Side-chain changes in a nanobody against a DUF5629 protein

The surface covered by this nanobody combined strands, loops and the end of a helix on a DUF5629 domain-containing protein from Pseudomonadaceae. It offered aromatic rings, acidic side chains and accessible backbone. All structures and binding outcomes described here were computed rather than measured.

The target sequence was: MTDATPNLSSALNDSDMLIINGLHAFEFTFDQHLLIESMDGRDLKRWKFSPEQLAAATFDESLQSWLLINEDGEHRLVCLSAFTGNNNDEDEADADA

The starting nanobody was: QVQLQESGGGLVQAGGSLRLSCAASGYTSYIRATAWYRQAPGKEREFVAAIRINGGTNYADSVKGRFTISRDNAKNTVYLQMNSLKPEDTAVYYCAAATRIYYERLIYWGQGTQVTVSS

This is the structural model for those sequences.
């Protein structure tokens, strides 16, 4: 059986919402580089990741999130696809509720 | 293309409720998620809530428990039910829709609707 370990590029292409460092990011683009914007009412926050930085990302199974490193340091990314539905860890619905 | 029209804003007393609507038209079958943002005077636009095509929802911490996002697919309309409103909820509320066509993710924005919460 093929071991279909998810990779970050596939996860990003399927994502409808991201959470980065605990911040909701509806505004993101993935075109070789990943650009993420999140606005918290005071400051625009931006993250940029190169293809090399994305390729070096690791998946943390315990936190169900990706660890990315860029010039600004370490960042935690949750990818929310059409098949996931929580906001931080408050998924109160199973798929058939 | 997708066009978004917000409605339902207005003046309301603190503790009151409002229901915002975001009606989508155009190529609505490509919409993957719809979000509400708000922008208060002198501040940057901030995320409020989102509903994804599978029905999953996301909320900013400042509104969780008070606001509910929902969708009526027959009307191509997304709603934001806002309860227990506070003066700090005063803002222009914008809806935004994310589409995916082929590999392209595009975001379309409405023109906004004013919500004013008086003490």

Residues were numbered sequentially along each chain, without an antibody scheme. At the start, binder Ala33, Ala35, Tyr37, Ala96, Ala98 and Ile107 surrounded target Phe26, while the CDR2 and CDR3 loops reached neighboring backbone. Each candidate carried binder substitutions, chosen by a script, and was compared with the reference, the best design so far.

The first candidate was p.Arg52Asn, in CDR2. The arginine had rested against target Asp16 and Leu80 and hydrogen-bonded to the Ser81 backbone. Predicted affinity fell sharply. The model could not place this nanobody reliably, perhaps because the short, neutral asparagine lacked the reach and charge of arginine.

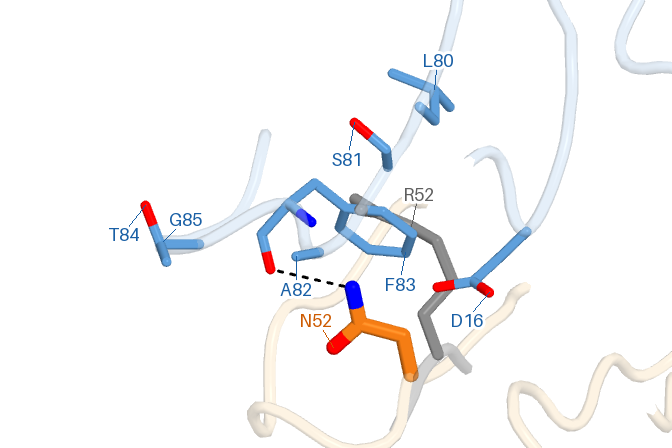
The p.Arg52Asn site is shown with the old side chain gray, the new one orange, and target residues including Asp16, Leu80 and Ser81 blue. Here and below, any dashes link polar atoms that lie close in one sampled model; the discussion ignores those that don't recur across predictions.

Next came p.Tyr30Ser + p.Arg105Gln. Binder Tyr30, in CDR1, had no lasting contact, while Arg105, in CDR3, bonded to the backbone of target Asp16, Phe26 and Phe28. By the model, this candidate was far less likely to bind. No dependable pose emerged, so the contacts offered no explanation, and neither substitution could be blamed alone.

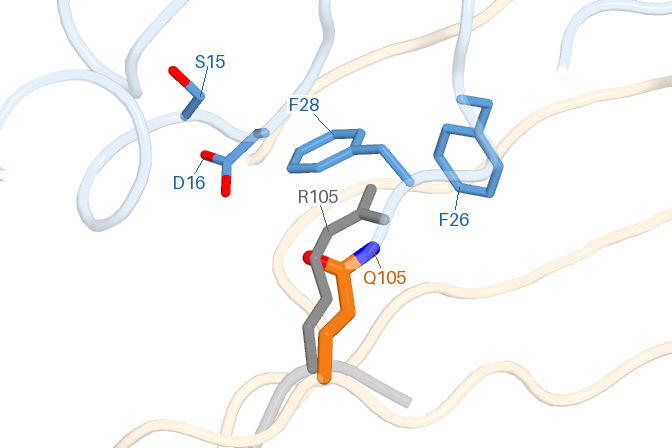
The p.Arg105Gln substitution is laid onto the reference pose beside target Asp16, Phe26 and Phe28.

In p.Ala96Gly + p.Arg100His, both in CDR3, the alanine had touched target Phe26 and the arginine had bonded to the Asn13 and Ser15 backbone. The pair was expected to reduce affinity. The pose shifted, with glycine only grazing target Phe26 and histidine hardly reaching Asn13 and Asp16. Either shortened side chain could have loosened the fit.

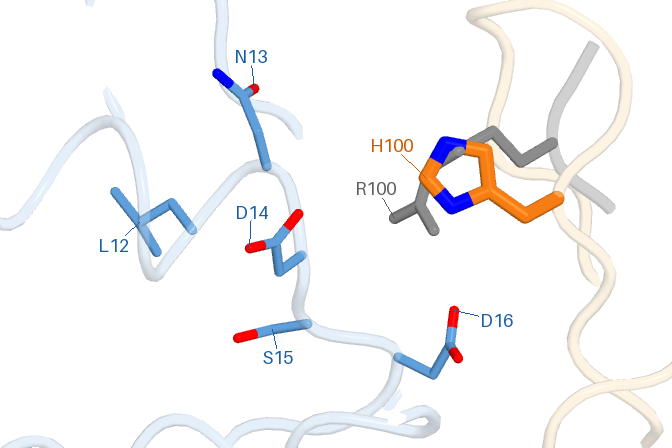
The p.Arg100His site appears with target Leu12 through Asp16.

The candidate p.Arg105Gln + p.Ile107Leu changed the CDR3 arginine bonded to target Asp16, Phe26 and Phe28, and the isoleucine lying against Phe26 and Glu27. Predicted affinity rose greatly, and this became the reference. In a shifted pose, glutamine bonded to the target backbone at Asp16 and Phe26 and paired its own backbone with Phe28. Leucine preserved the packing and added a backbone hydrogen bond to target Glu27, although binder Arg32 lost its salt bridge to target Asp16. CDR3 probably fitted better along the target strand, but the credit belonged to the pair, especially as the same glutamine had fared badly alongside p.Tyr30Ser.

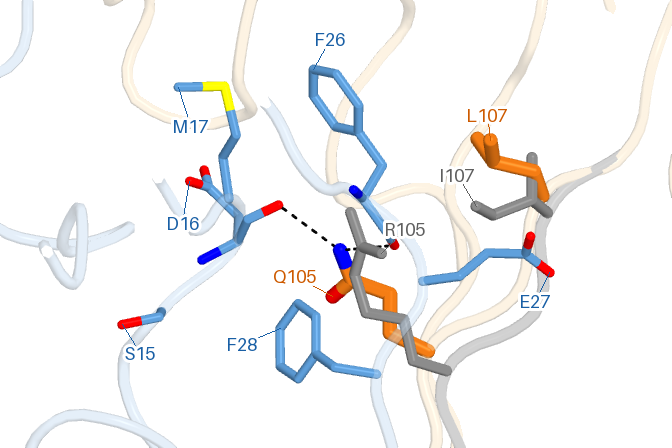
The p.Arg105Gln + p.Ile107Leu sites appear near target Asp16 and Phe26 through Phe28, with the old binder laid onto the new pose.

On that background, p.Asn58Glu replaced a CDR2 asparagine that touched target Met17 and bonded to Asp89 and the Asn87 backbone. Predicted affinity stayed about level, and the reference was kept. Glutamate still touched target Met17 and now hydrogen-bonded to His24, apparently trading one set of polar partners for another of similar worth.

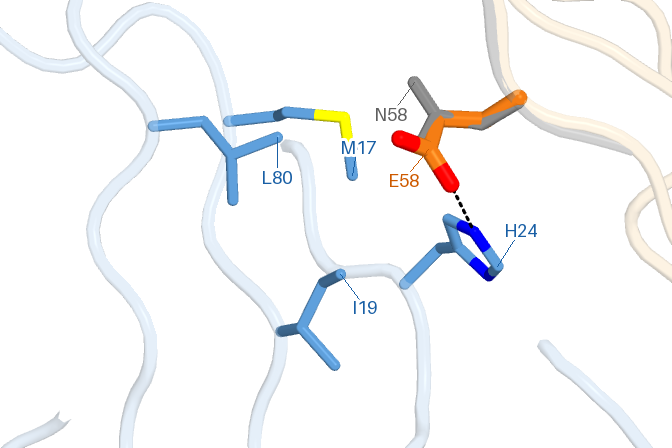
The p.Asn58Glu site appears near target Met17 and His24, with the old binder laid onto the new pose.

With p.Arg100Lys, the residue replaced had bonded to the backbone of target Asn13 and Ser15 and leaned on Phe30. The substitution was expected to hurt badly. Lysine retained only the bond to target Asn13, and binder Tyr103 also lost its packing against target Phe30. Positive charge alone seemed insufficient: arginine's flat guanidinium group can donate hydrogen bonds across a wider span than lysine's amine.

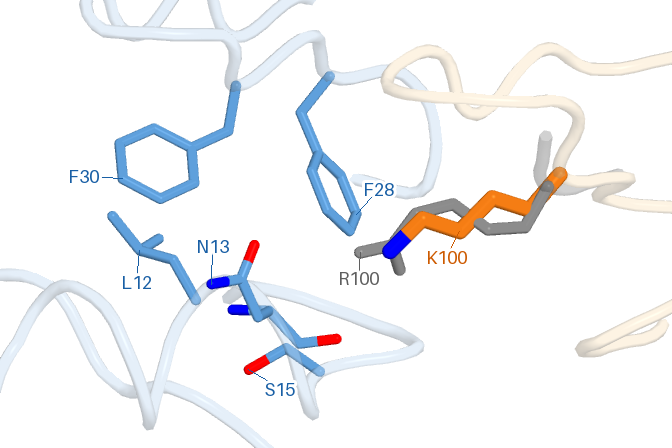
The p.Arg100Lys site is drawn with target Asn13, Ser15 and Phe30.

The same arginine, with its backbone bonds and ring contact, was changed in p.Arg100Leu. The model made this candidate much less likely to bind and found no trustworthy placement. A leucine side chain cannot donate hydrogen bonds, which probably left the target's backbone carbonyls without a partner.

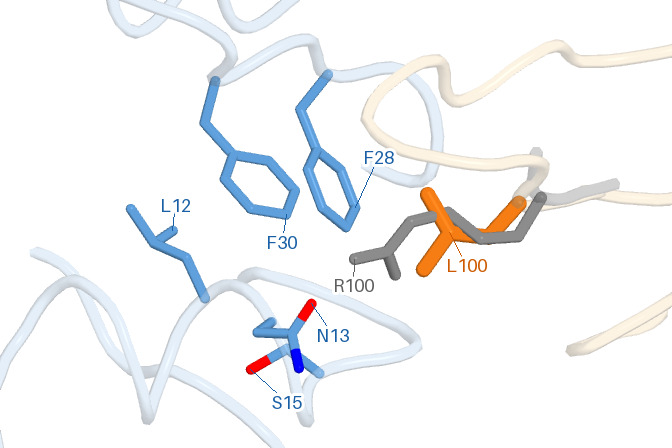
The p.Arg100Leu substitution is laid onto the reference pose near target Asn13, Ser15 and Phe30.

Then came p.Ala33Val + p.Ile53Leu. The CDR1 alanine had touched target Phe26, and the CDR2 isoleucine had only brushed Asp16 and Ala82. Expected affinity was essentially unchanged, so neither was carried forward. Valine reached target Asp16 as well as Phe26, and leucine remained peripheral. Binder Leu107 lost contact with target Phe26, possibly offsetting any gain.

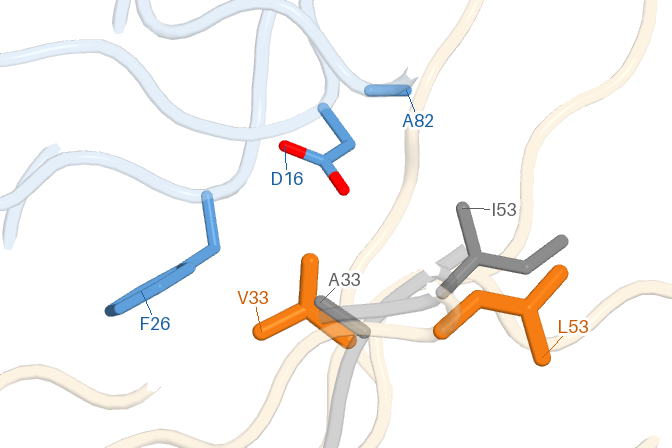
The p.Ala33Val + p.Ile53Leu sites appear with target Asp16, Phe26 and Ala82.

The substitution p.Arg52Tyr removed an arginine that now formed a salt bridge with target Asp16 and touched Met17, Leu80 and Asn87. A steep fall in predicted affinity followed. Tyrosine lay against target Asp16 and Ala82 in a shifted pose. As with asparagine, a neutral residue seemed a poor replacement for a long, flexible cation here.

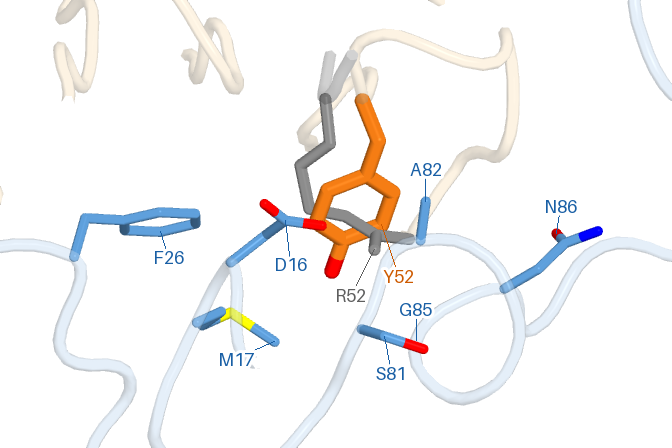
The p.Arg52Tyr site is shown beside target Asp16, Met17 and Ala82.

In p.Arg32Tyr + p.Ala98Tyr, the CDR1 arginine had only skimmed target Asn13, Ser15 and Asp16, while the CDR3 alanine sat against Phe26. Together the substitutions were expected to reduce affinity severely. No reliable complex was obtained. A tyrosine might have crowded the space for target Phe26, though the two changes were not separated.

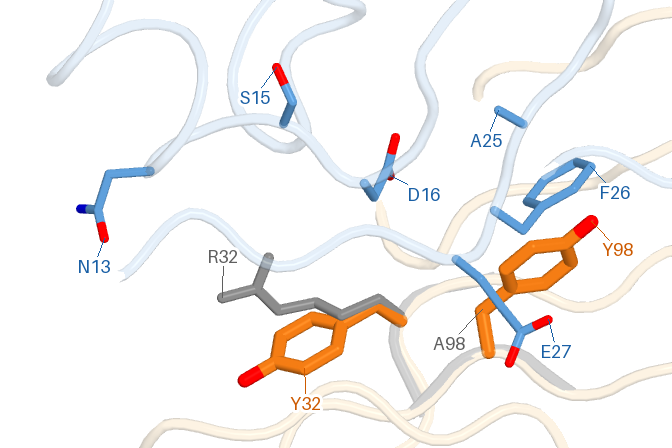
The p.Arg32Tyr + p.Ala98Tyr substitutions are laid onto the reference pose near target Asp16 and Phe26.

The candidate p.Ile53Arg replaced the CDR2 isoleucine at the fringe of target Asp16 and Ala82. It was expected to enhance affinity and became the reference. Arginine lay against target Asp16, forming a salt bridge and a backbone hydrogen bond. Binder Arg32 regained its bridge to that aspartate, while binder Arg52 lost its own but bonded to the target Ser81 backbone. The benefit plausibly came from putting a cation beside an acid where a hydrophobic group had contributed little.

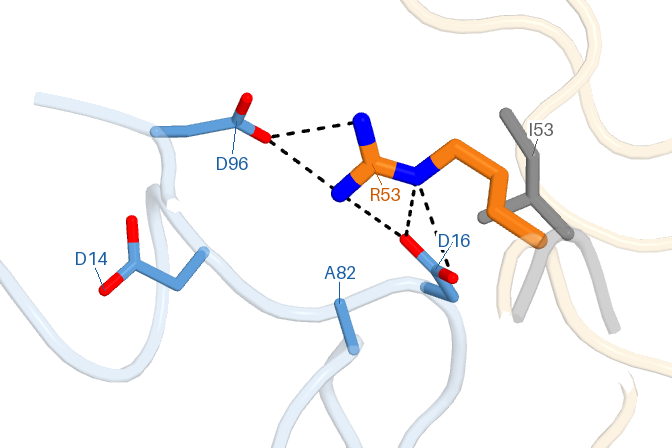
The p.Ile53Arg site appears with target Asp14, Asp16 and Ala82.

Next, p.Arg100Val changed an arginine that now bonded to the backbone of target Leu12, Asn13 and Ser15 and touched Phe30. Predicted affinity fell far below that of the reference. The model settled on no convincing pose, consistent with valine being too short and nonpolar to serve the end of the target helix.

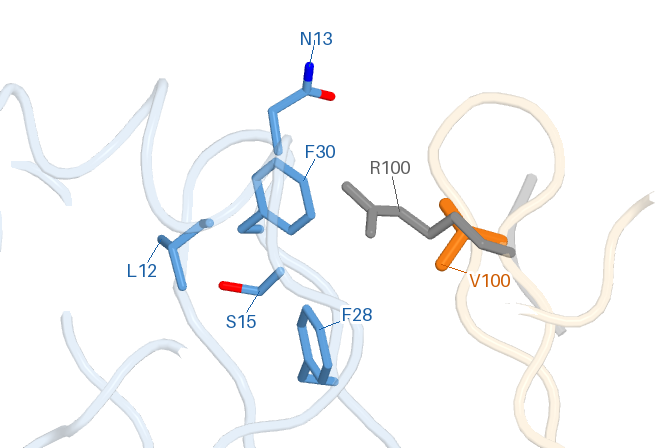
The p.Arg100Val substitution is laid onto the reference pose beside target Leu12, Asn13, Ser15 and Phe30.

The pair p.Arg32Ser + p.Arg100Phe replaced that same arginine along with binder Arg32, which bridged to target Asp16 and bonded to the Asn13 and Ser15 backbone. Binding became far less likely, by the model. The nanobody adopted a different pose, with serine bonding to target His24 and phenylalanine finding no stable partner. Losing both arginines probably released this edge of the interface.

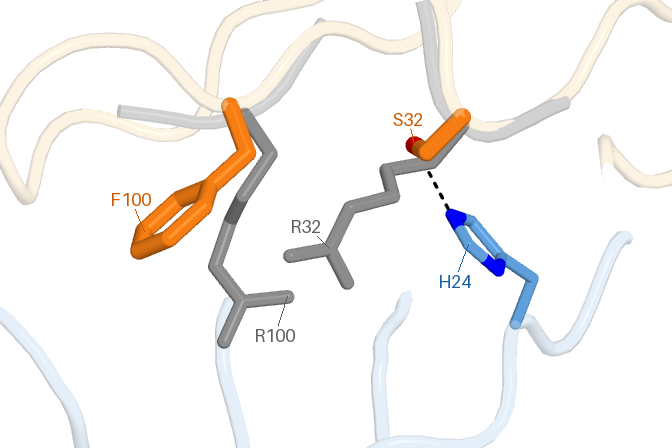
The p.Arg32Ser + p.Arg100Phe sites appear with target His24, with the old binder laid onto the new pose.

In p.Arg32His + p.Arg53Tyr, both original residues had formed salt bridges with target Asp16. The combination was expected to hurt greatly. Histidine scarcely met the aspartate, while tyrosine kept a backbone hydrogen bond to it and rested on target Ala82 and Phe83. Binder Arg52 recovered its salt bridge, but that and the new packing apparently could not replace the lost charges.

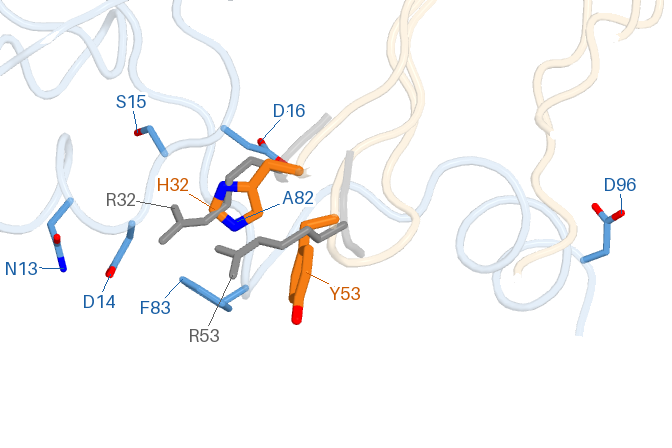
The p.Arg32His + p.Arg53Tyr sites are drawn with target Asp16, Ala82 and Phe83.

Within CDR3, p.Tyr103Val + p.Gln105Met replaced a tyrosine lying on target Phe30 and Asp31 and the glutamine bonded to the Asp16 and Phe26 backbone. Predicted affinity dropped steeply. Backbone pairing with target Phe28 and Phe30 survived, and valine touched Thr29 and Phe30. Methionine, however, lacked glutamine's other hydrogen bonds, and binder Arg53 lost its bridge to target Asp16. Those polar losses offered a likely explanation, although removing the ring may also have mattered.

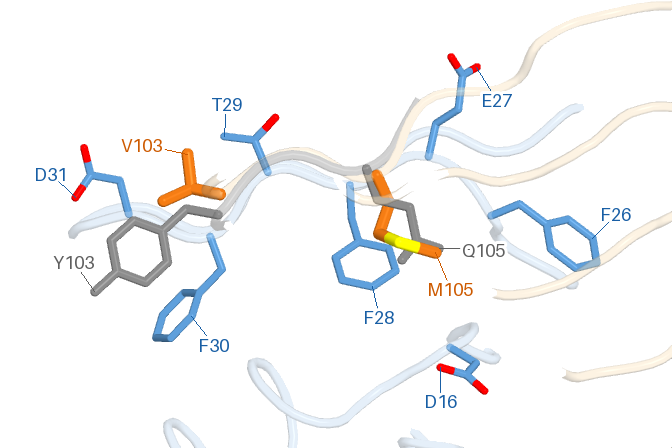
The p.Tyr103Val + p.Gln105Met sites appear with target Asp16 and Phe26 through Asp31.

For p.Arg32Ile + p.Asn54Tyr, the arginine had engaged target Asn13, Ser15 and Asp16, and the CDR2 asparagine had bonded to the Ala82 backbone. This candidate was expected to reduce affinity. Isoleucine touched target Asp16, and tyrosine touched Ala82 and Phe83. Both sites had exchanged polar bonds for simple packing, probably a poor trade on this surface.

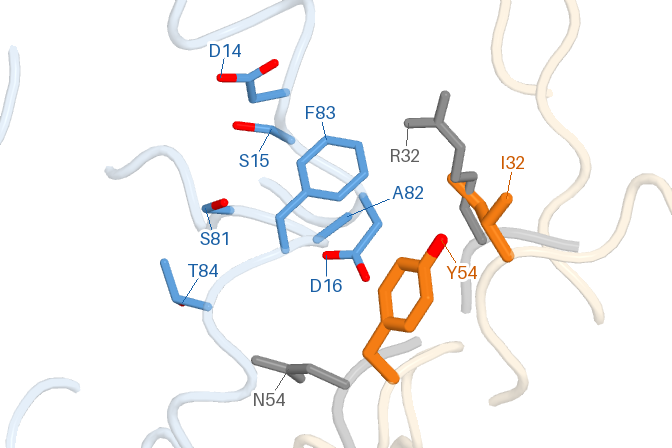
The p.Arg32Ile + p.Asn54Tyr sites are shown with target Asp16, Ala82 and Phe83.

The candidate p.Asn54Tyr + p.Leu107Trp changed the same asparagine beside target Ala82 and the leucine against Phe26 and Glu27. The model judged it much less likely to bind and gave no secure pose. Tryptophan may have been too bulky beside the target strand, but its effect was not isolated.

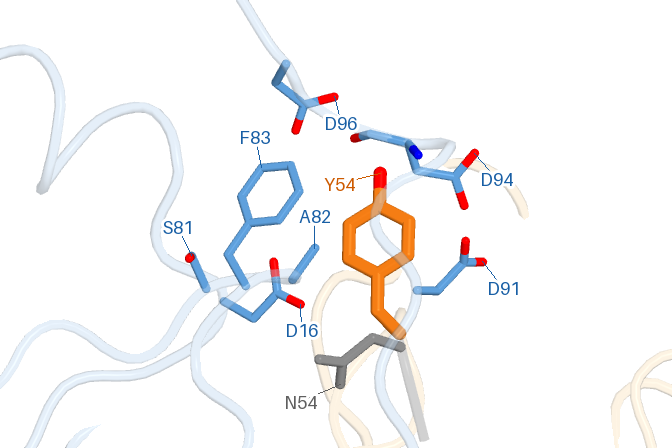
The p.Asn54Tyr substitution is laid onto the reference pose near target Ser81, Ala82 and Phe83.

The best design overall carried p.Ile53Arg + p.Arg105Gln + p.Ile107Leu, with predicted affinity far above that of the start. Its sequence was: QVQLQESGGGLVQAGGSLRLSCAASGYTSYIRATAWYRQAPGKEREFVAAIRRNGGTNYADSVKGRFTISRDNAKNTVYLQMNSLKPEDTAVYYCAAATRIYYEQLLYWGQGTQVTVSS

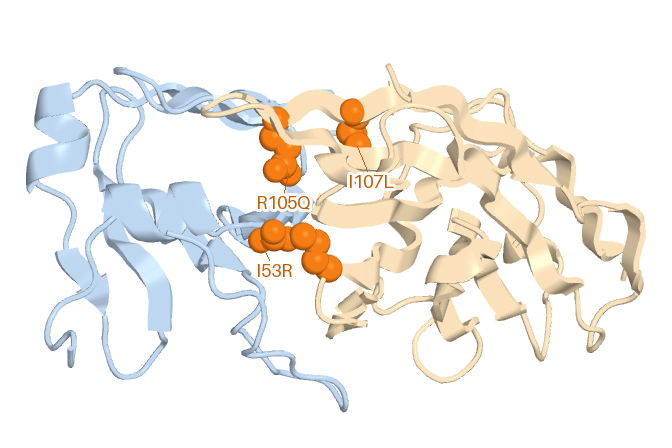
The whole final complex is shown with the target pale blue, the binder pale orange, and side chains that differ from the start as orange spheres.

Taken together, the predictions favored a snug pocket for target Phe26, lined by binder alanines 33, 35, 50 and 98 with Tyr37, Phe47 and Leu107. Along the adjoining target strand, they favored hydrogen-bonding Gln105 paired with medium-sized, hydrophobic Leu107 in the binder, with Tyr103 retained against target Phe30.

They also favored binder arginines around target Asp16 and the nearby backbone. Single substitutions supported Arg52, Arg53 and Arg100, where even lysine fell short, whereas the evidence for Arg32 came only from pairs. Binder position 58 tolerated glutamate, and position 33 tolerated valine in the pair tested. The changes to avoid, by the model, were removing those arginines, exchanging polar bonds for hydrophobic contact and, more tentatively, pushing large rings into the space around target Phe26.